# Design review: a minibinder for a Halobacteriales DUF2267 protein

The binder covers a largely helical surface of a DUF2267 domain-containing protein from Halobacteriales. This surface is rich in glutamate, with aromatic and small nonpolar side chains among the acids and loops alongside the helices. The binder, a helical miniprotein of 79 residues, meets it mainly through its second helix.

Target sequence: MDDEQFFSDVESRADLDSREEAVAAAEATLGVLGERLGDGADALTDELPANLATAMKNEGDEAAGFSPDEFVDWVREAEREQGASLDVSSARLHVQAVLESLERAVDGEAWNEVRSQLPDEYERLFKAG

Starting binder: SLEEVAREYREKAKGAGPQELHNLRLELSKRKLRHKIKYEKALREAGESASPEEIAELEREKLEGQTILSSAIAWIRAQ

Modelled complex:
Amino acid sequence: MDDEQFFSDVESRADLDSREEAVAAAEATLGVLGERLGDGADALTDELPANLATAMKNEGDEAAGFSPDEFVDWVREAEREQGASLDVSSARLHVQAVLESLERAVDGEAWNEVRSQLPDEYERLFKAG
Amino acid sequence: SLEEVAREYREKAKGAGPQELHNLRLELSKRKLRHKIKYEKALREAGESASPEEIAELEREKLEGQTILSSAIAWIRAQ
């Protein structure tokens, strides 16, 4: 899946009104995920198009420990800094949509490796509710 | 320092295309996230034993870094 297909899939899943909103949501979510995983994100970045791999890169090498609620809050803030206006409920839906698109974009082995790095409480970001 | 980082990012943004501008803003957003996490952790760990002056210094440092990075992000968005 190339980056255009990825952004289109996100736009559809999140019911977004523009490509710019889909790009912002995708890059924010992948960026925060990269910070959460640290070097553990390498399994994904090797399979992603350059723009998405770049979004997941982080300044520190360490995984930053934060909760799923904090994950969503940081995604919301990053989207707002790209110009979006959204509430936390919308940001949660964006996170879910992007993670679903990501699962489709990478092979199952890379996906399982990423899921194994996250605490069980993160399951609620991958499933509705 | 965060001032030096912000200055470097503003320089990189001059003449940058739309994708590079997006990337520079995202990188600054992630630095802002790490800065906020660092100081919120410091405030929690200091809470019971810290003087009011120590708490105020941590809050000031947290706000200063957030302001520096947010200003750079806003400047780059205007490019």
């Amino acid at each position: 899946m190339d980056d255009e297909q990825f952004f289109s899939d996100v736009e559809s899943r999140a019911d977004l009104d523009s490509r710019e909103e889909a790009v912002a949501a995708a890059e924010a979510t992948l960026g925060v995920l990269g910070e959460r995983l640290g070097d553990g994100a390498d399994a994904l970045t090797d399979e992603l198009p350059a723009n998405l791999a770049t979004a997941m890169k982080n300044e520190g090498d360490e995984a930053a420990g934060f909760s799923p609620d904090e994950f969503v809050d940081w995604v919301r803030e990053a989207e707002r800094e790209q110009g979006a206006s959204l509430d936390v409920s919308s940001a949660r839906l964006h996170v879910q949509a992007v993670l679903e698109s990501l699962e489709r974009a990478v092979d199952g082995e890379a996906w399982n490796e990423v899921r194994s790095q996250l605490p069980d409480e993160y399951e609620r970001l991958f499933k509705a509710g | 320092s965060l001032e030096e980082v912000a200055r470097e990012y503003r320089e990189k943004a001059k003449g940058a295309g739309p994708q590079e501008l997006h990337n520079l803003r995202l990188e600054l957003s992630k630095r802002k996230l790490r800065h906020k996490i660092k100081y919120e952790k410091a405030l929690r760990e200091a809470g019971e034993s810290a003087s009011p002056e120590e708490i105020a210094e941590l809050e000031r440092e947290k706000l200063e870094g957030q302001t520096i990075l947010s200003s750079a992000i806003a400047w780059i968005r205007a490019q």

All structures and binding effects described here come from computation, not measurement. Each trial changes the best design so far and is judged against it.

## The aromatic patch and its acidic border

Trial 1 makes I37N, and the variant is predicted to bind about equally well. Binder Ile37 rests against target Phe66, and asparagine keeps that contact while also reaching target Ala64. The site seems to tolerate a polar side chain, but the starting design stays.

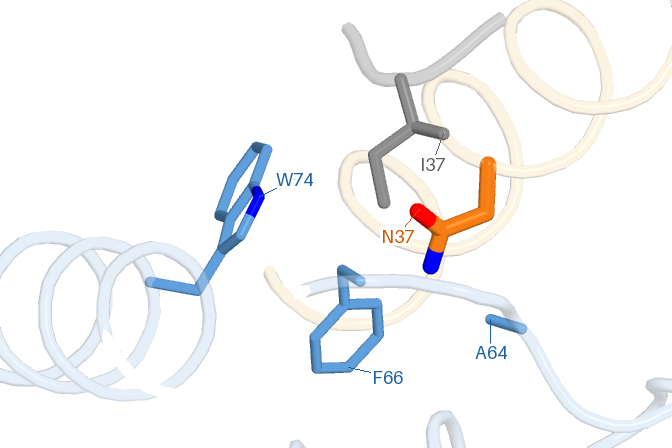
I37N is shown with the old side chain in gray, the new one in orange, and target Ala64, Phe66 and Trp74 in blue. These views use one predicted model apiece and draw its polar contacts as dashes; the description keeps to bonds found in a majority of the models.

With K36R+E48K, in trial 2, the binder's hold is expected to stay the same. Binder Arg36 lies against target Trp74, as lysine does, and adds a salt bridge to target Glu77. Binder Lys32 loses its own bridge to that glutamate, so the exchange may cancel out. Binder position 48, in a loop, makes no lasting contact with either side chain. Neither change is kept.

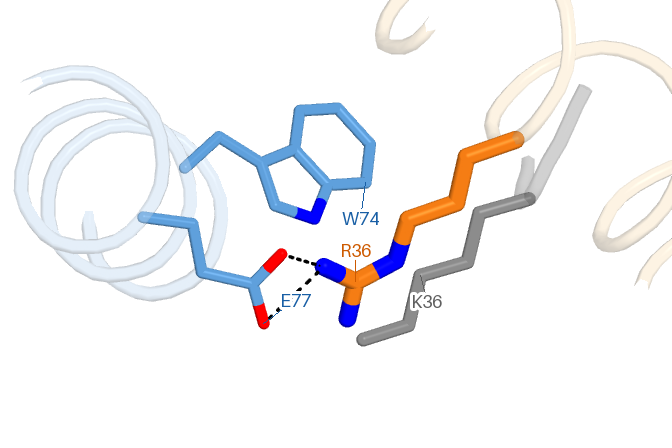
K36R is shown beside target Trp74 and Glu77.

The R77Q variant of trial 3 is modelled as neither stronger nor weaker. Binder Arg77, on the third helix, only grazes the target from Arg80 to Gly83, and glutamine finds no steady partner. There is apparently little to lose here, and arginine remains.

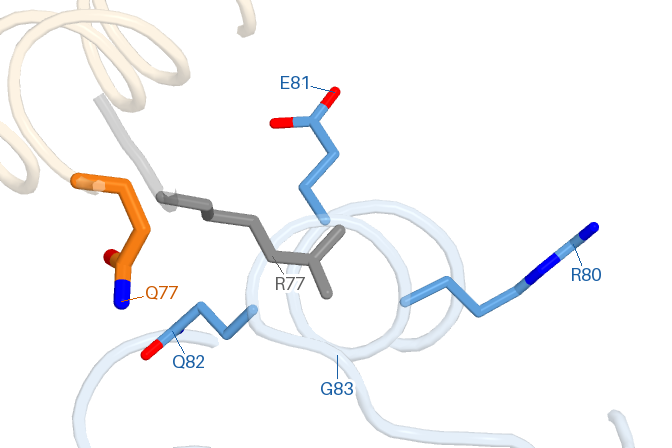
R77Q is shown with target Arg80, Glu81, Gln82 and Gly83.

Given L33W in trial 4, predicted binding drops. Binder Leu33 nestles among target Val32, Glu35 and Trp74, whereas tryptophan retains only Trp74. The large, rigid ring probably fits this hollow less well, so leucine stays.

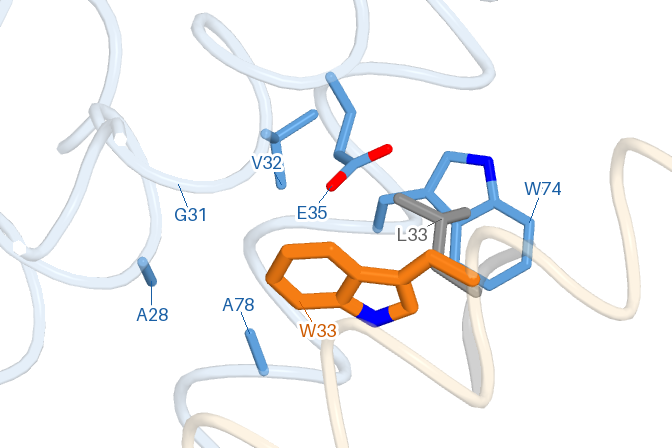
L33W is shown among target Ala28, Gly31, Val32, Glu35, Trp74 and Ala78.

Trial 5, R31H+I37M, is computed to bind about as well as the start. Binder His31 replaces a salt bridge to target Glu59 with a hydrogen bond, while binder Met37 extends the packing from target Phe66 to Glu35 and Trp74. Wider packing may offset weaker polar contacts, including the hydrogen bonds that binder His22 and Arg25 lose with target Gln82. The pair is set aside.

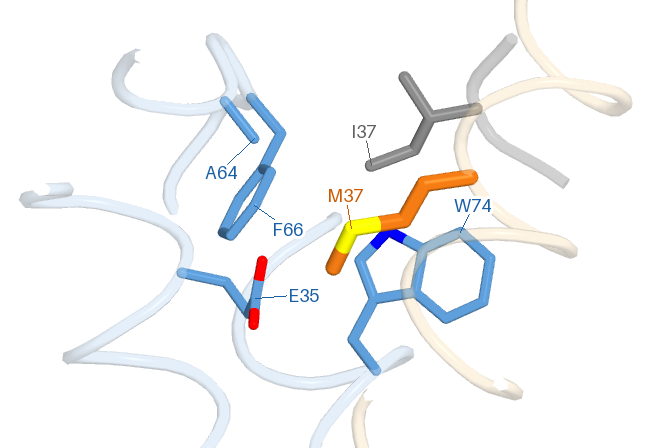
I37M is shown with target Glu35, Ala64, Phe66 and Trp74.

## The helix ending at target Gln82 and the adjoining hollow

With S29Q+K32A, in trial 6, the binder's hold is predicted to tighten greatly. Binder Ser29 hydrogen-bonds to target Glu81, while the longer glutamine lies against target Ala78 and bonds to Gln82. Binder Ala32 gives up lysine's salt bridges to target Glu77 and Glu81, but binder Lys36 takes over Glu77, and binder Arg25 adds a backbone hydrogen bond with target Gln82.

The helices may sit together better this way, although neither change can be credited alone. Both are carried forward in the new best design so far.

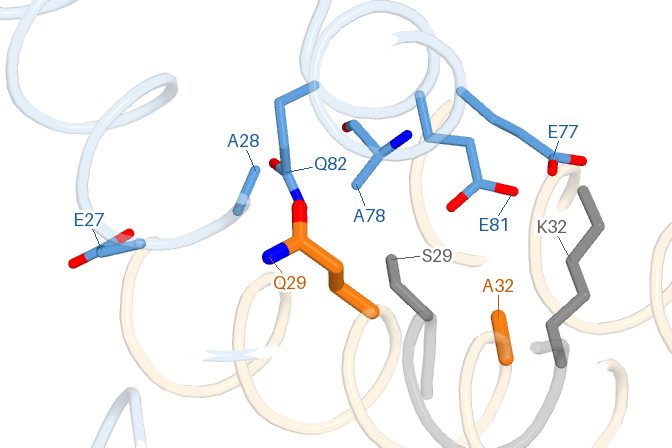
S29Q+K32A is shown with target Glu27, Ala28, Glu77, Ala78, Glu81 and Gln82.

Trial 7 builds K41Q+I73V on that design and gives the weaker binder by prediction. Binder Lys41 only brushes target Glu62, and glutamine gains a hydrogen bond to the backbone of target Gly65. However, the shorter binder Val73 loses isoleucine's contact with target Glu81, and binder Gln29 comes off target Ala78. Lost packing may outweigh the new bond, though the changes are not tested separately. Both are dropped.

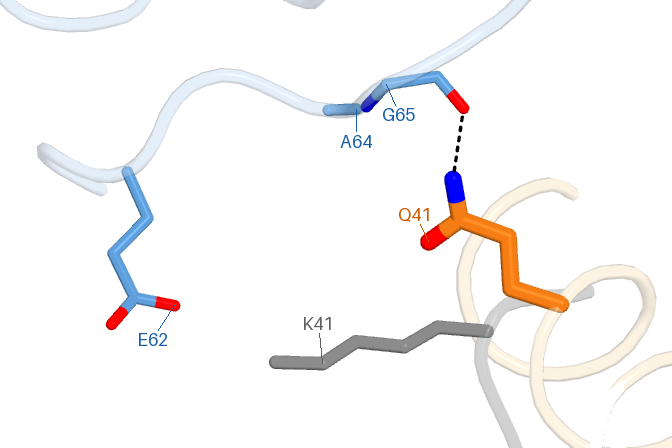
K41Q is shown near target Glu62, Ala64 and Gly65.

Given L33K in trial 8, computed binding falls steeply. No reliable bound arrangement emerges, so there are no new contacts to read. Placing a charge where binder Leu33 meets target Val32 and Trp74 is probably costly, even with target Glu35 nearby. Leucine is retained.

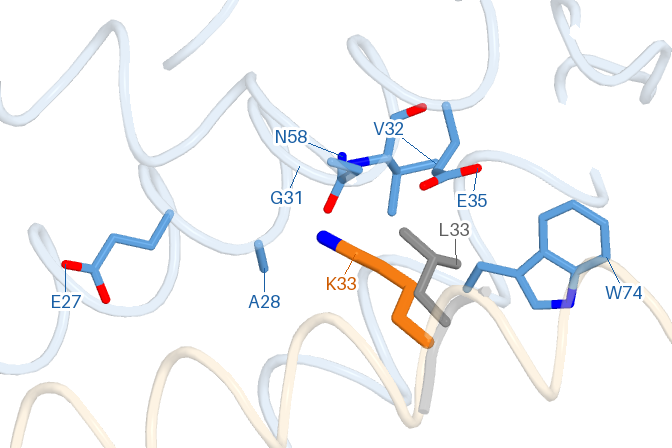
L33K is shown with target residues including Val32, Glu35 and Trp74.

The R25A variant of trial 9 is predicted to bind far worse. Alanine cannot reproduce the hydrogen bonding of binder Arg25 with target Gln82, and binder Gln29 also loses target Ala78 and Gln82. Arginine, which stays, seems to support its neighbor's contacts as well as its own.

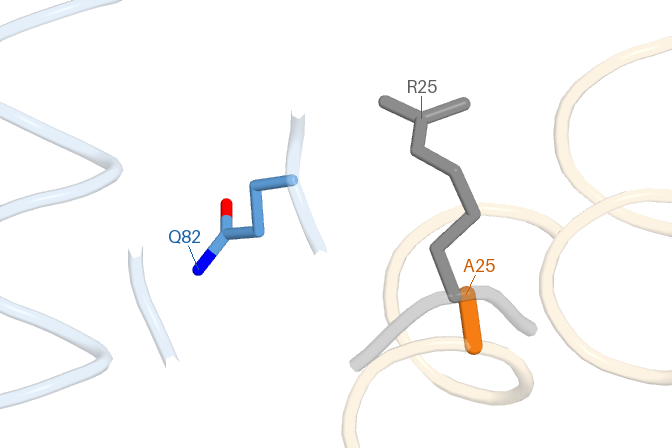
R25A is shown opposite target Gln82.

With R25M, in trial 10, the hold is expected to loosen sharply. Methionine makes no stable contact with the target, and binder Gln29 again loses the same partners. A long side chain without arginine's polar tip appears insufficient, and the change is discarded.

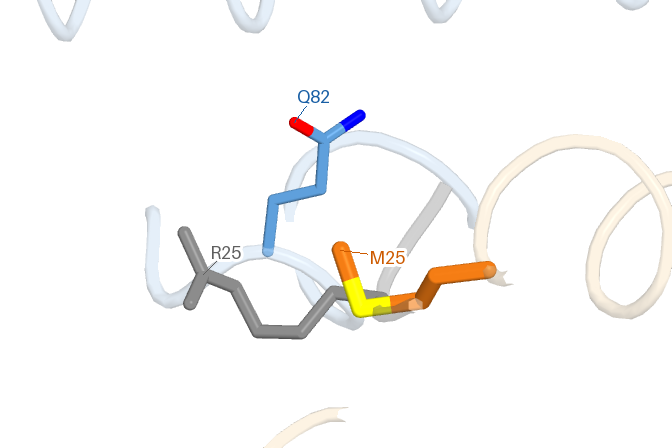
R25M is shown with target Gln82.

## The target's loop and the flanks of Trp74

Trial 11 introduces R34K+K36Y, modelled as neither stronger nor weaker. Binder Lys34 preserves the salt bridge to target Glu35 and trades contact with target Glu59 for a hydrogen bond to Asn58. Binder Tyr36 leans on target Trp74 and Glu77 but cannot form lysine's salt bridge. Binder Arg25 loses its bonds to target Gln82, a loss perhaps balanced by new bonds from binder Gln19 and His22 to target Asn51. Neither change is adopted.

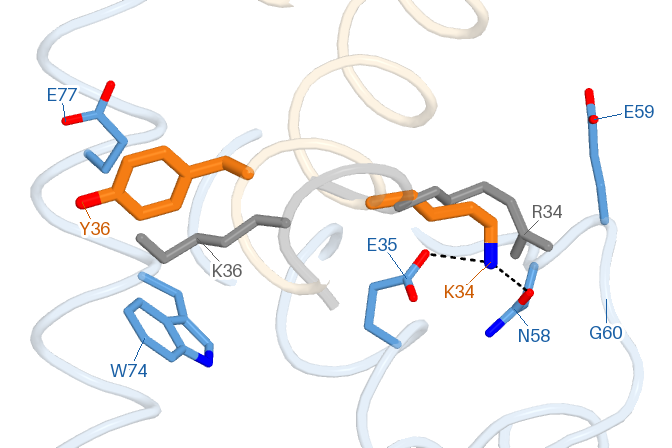
R34K+K36Y is shown with target Glu35, Asn58, Glu59, Gly60, Trp74 and Glu77.

Given K30E in trial 12, predicted binding drops a long way. Binder Lys30 hydrogen-bonds to the backbone of target Thr54 and Lys57, which glutamate hardly reaches. A carboxylate cannot donate hydrogen bonds to backbone carbonyls and is probably repelled by this acidic surface. Lysine stays.

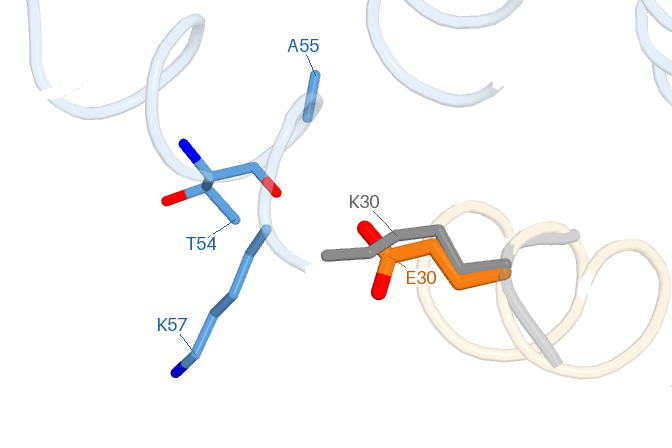
K30E is shown beside target Thr54, Ala55 and Lys57.

Trial 13 makes K36R alone, and the variant is predicted to bind better. Binder Lys36 touches target Trp74 and pairs with Glu77, while arginine pairs with target Glu81 instead. Binder Arg77 also moves its hydrogen bond from the backbone of target Glu81 to that of Gln82.

The same change brings no gain in trial 2, possibly because binder Lys32 still claims target Glu81 there, although the designs also differ at positions 29 and 48. K36R joins the best design so far.

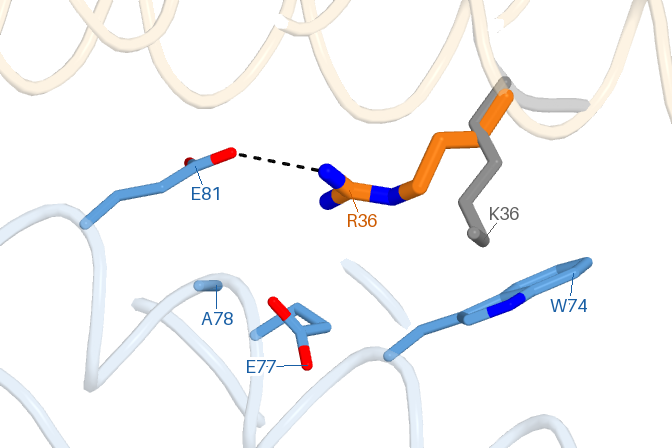
K36R is shown with target Trp74, Glu77, Ala78 and Glu81.

With R34H+R44L, in trial 14, the modelled hold loosens greatly. Binder position 34 shifts from touching target Glu59 to packing against and hydrogen-bonding with Glu35. Binder Leu44 forfeits arginine's salt bridge to target Glu70 and its bond to the target's Gly65 backbone, and binder Leu33 parts from target Trp74. Removing positive charge may hurt on so acidic a surface, but each change's share is unknown. Both are rejected.

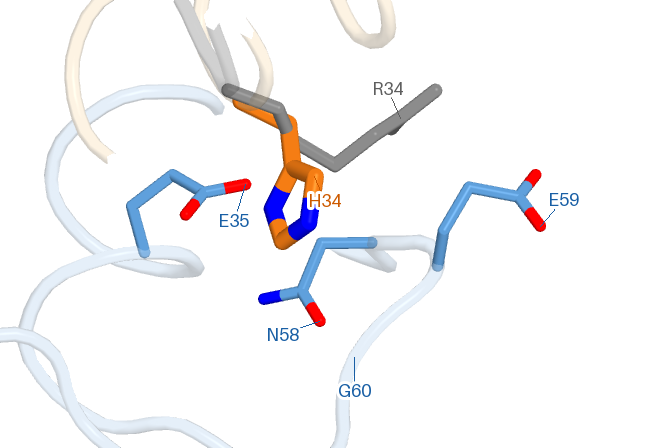
R34H is shown with target Glu35, Asn58, Glu59 and Gly60.

The R25K+R36K variant of trial 15 is computed to be much the weaker binder. Binder Lys36 returns from target Glu81 to Trp74 and Glu77, undoing trial 13. Binder Lys25 finds no lasting partner, and binder Gln29 loses target Ala78 and Gln82, as in trials 9 and 10. This suggests that charge alone cannot replace arginine at position 25, though the reversal at 36 probably contributes too. Both arginines stay.

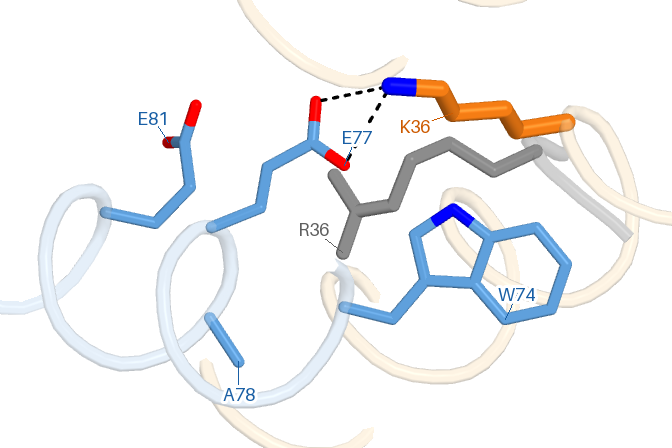
R36K is shown with target Trp74, Glu77, Ala78 and Glu81.

Given E40S in trial 16, predicted binding rises. Binder Glu40 rests on target Trp74 but sits near the like charge of target Glu70. Serine keeps the ring contact and hydrogen-bonds to Glu70, probably turning a repulsion into an attraction. Nearby, binder Arg36 settles against target Trp74 and binder Ile37 against target Phe66. The change is kept.

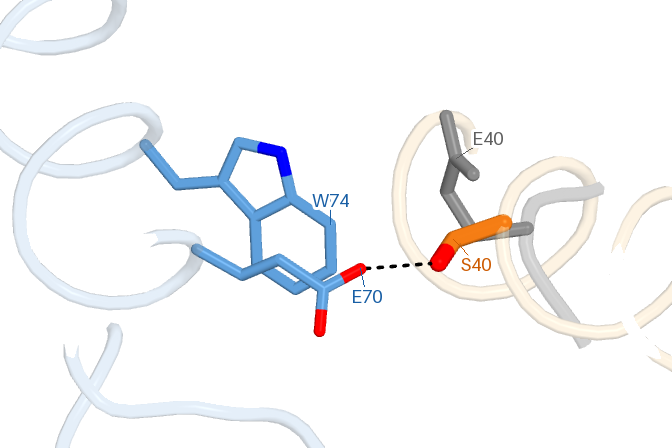
E40S is shown beside target Glu70 and Trp74.

## The whole interface

The best design overall carries S29Q+K32A+K36R+E40S. It is predicted to bind far better than the start, and its interface is modelled with confidence.

Final binder: SLEEVAREYREKAKGAGPQELHNLRLELQKRALRHRIKYSKALREAGESASPEEIAELEREKLEGQTILSSAIAWIRAQ

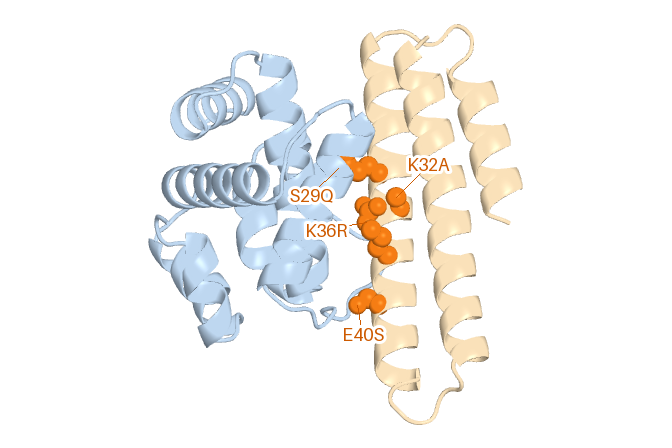
The final complex is shown with the target in pale blue, the binder in pale orange, and the side chains that differ from the start as orange spheres.

The predictions favor a nonpolar center ringed by hydrogen-bond donors and well-placed positive charges. At the center, binder Leu33 fits against target Val32, Glu35 and Trp74, where tryptophan does worse and lysine far worse. Binder Ile37 extends this packing and seems more tolerant of substitution.

Toward target Glu81 and Gln82, they favor binder Arg25, Gln29 together with Ala32, and Arg36 in that setting. Along the rest of the site, they favor binder Lys30 against the backbone of target Thr54 and Lys57, and a small, neutral donor, binder Ser40, beside target Glu70. Binder Arg44 and Ile73 look worth keeping, though the evidence comes only from paired changes.

The predictions argue against replacing binder Arg25, adding bulk or charge at position 33, and placing glutamate at position 30 or 40.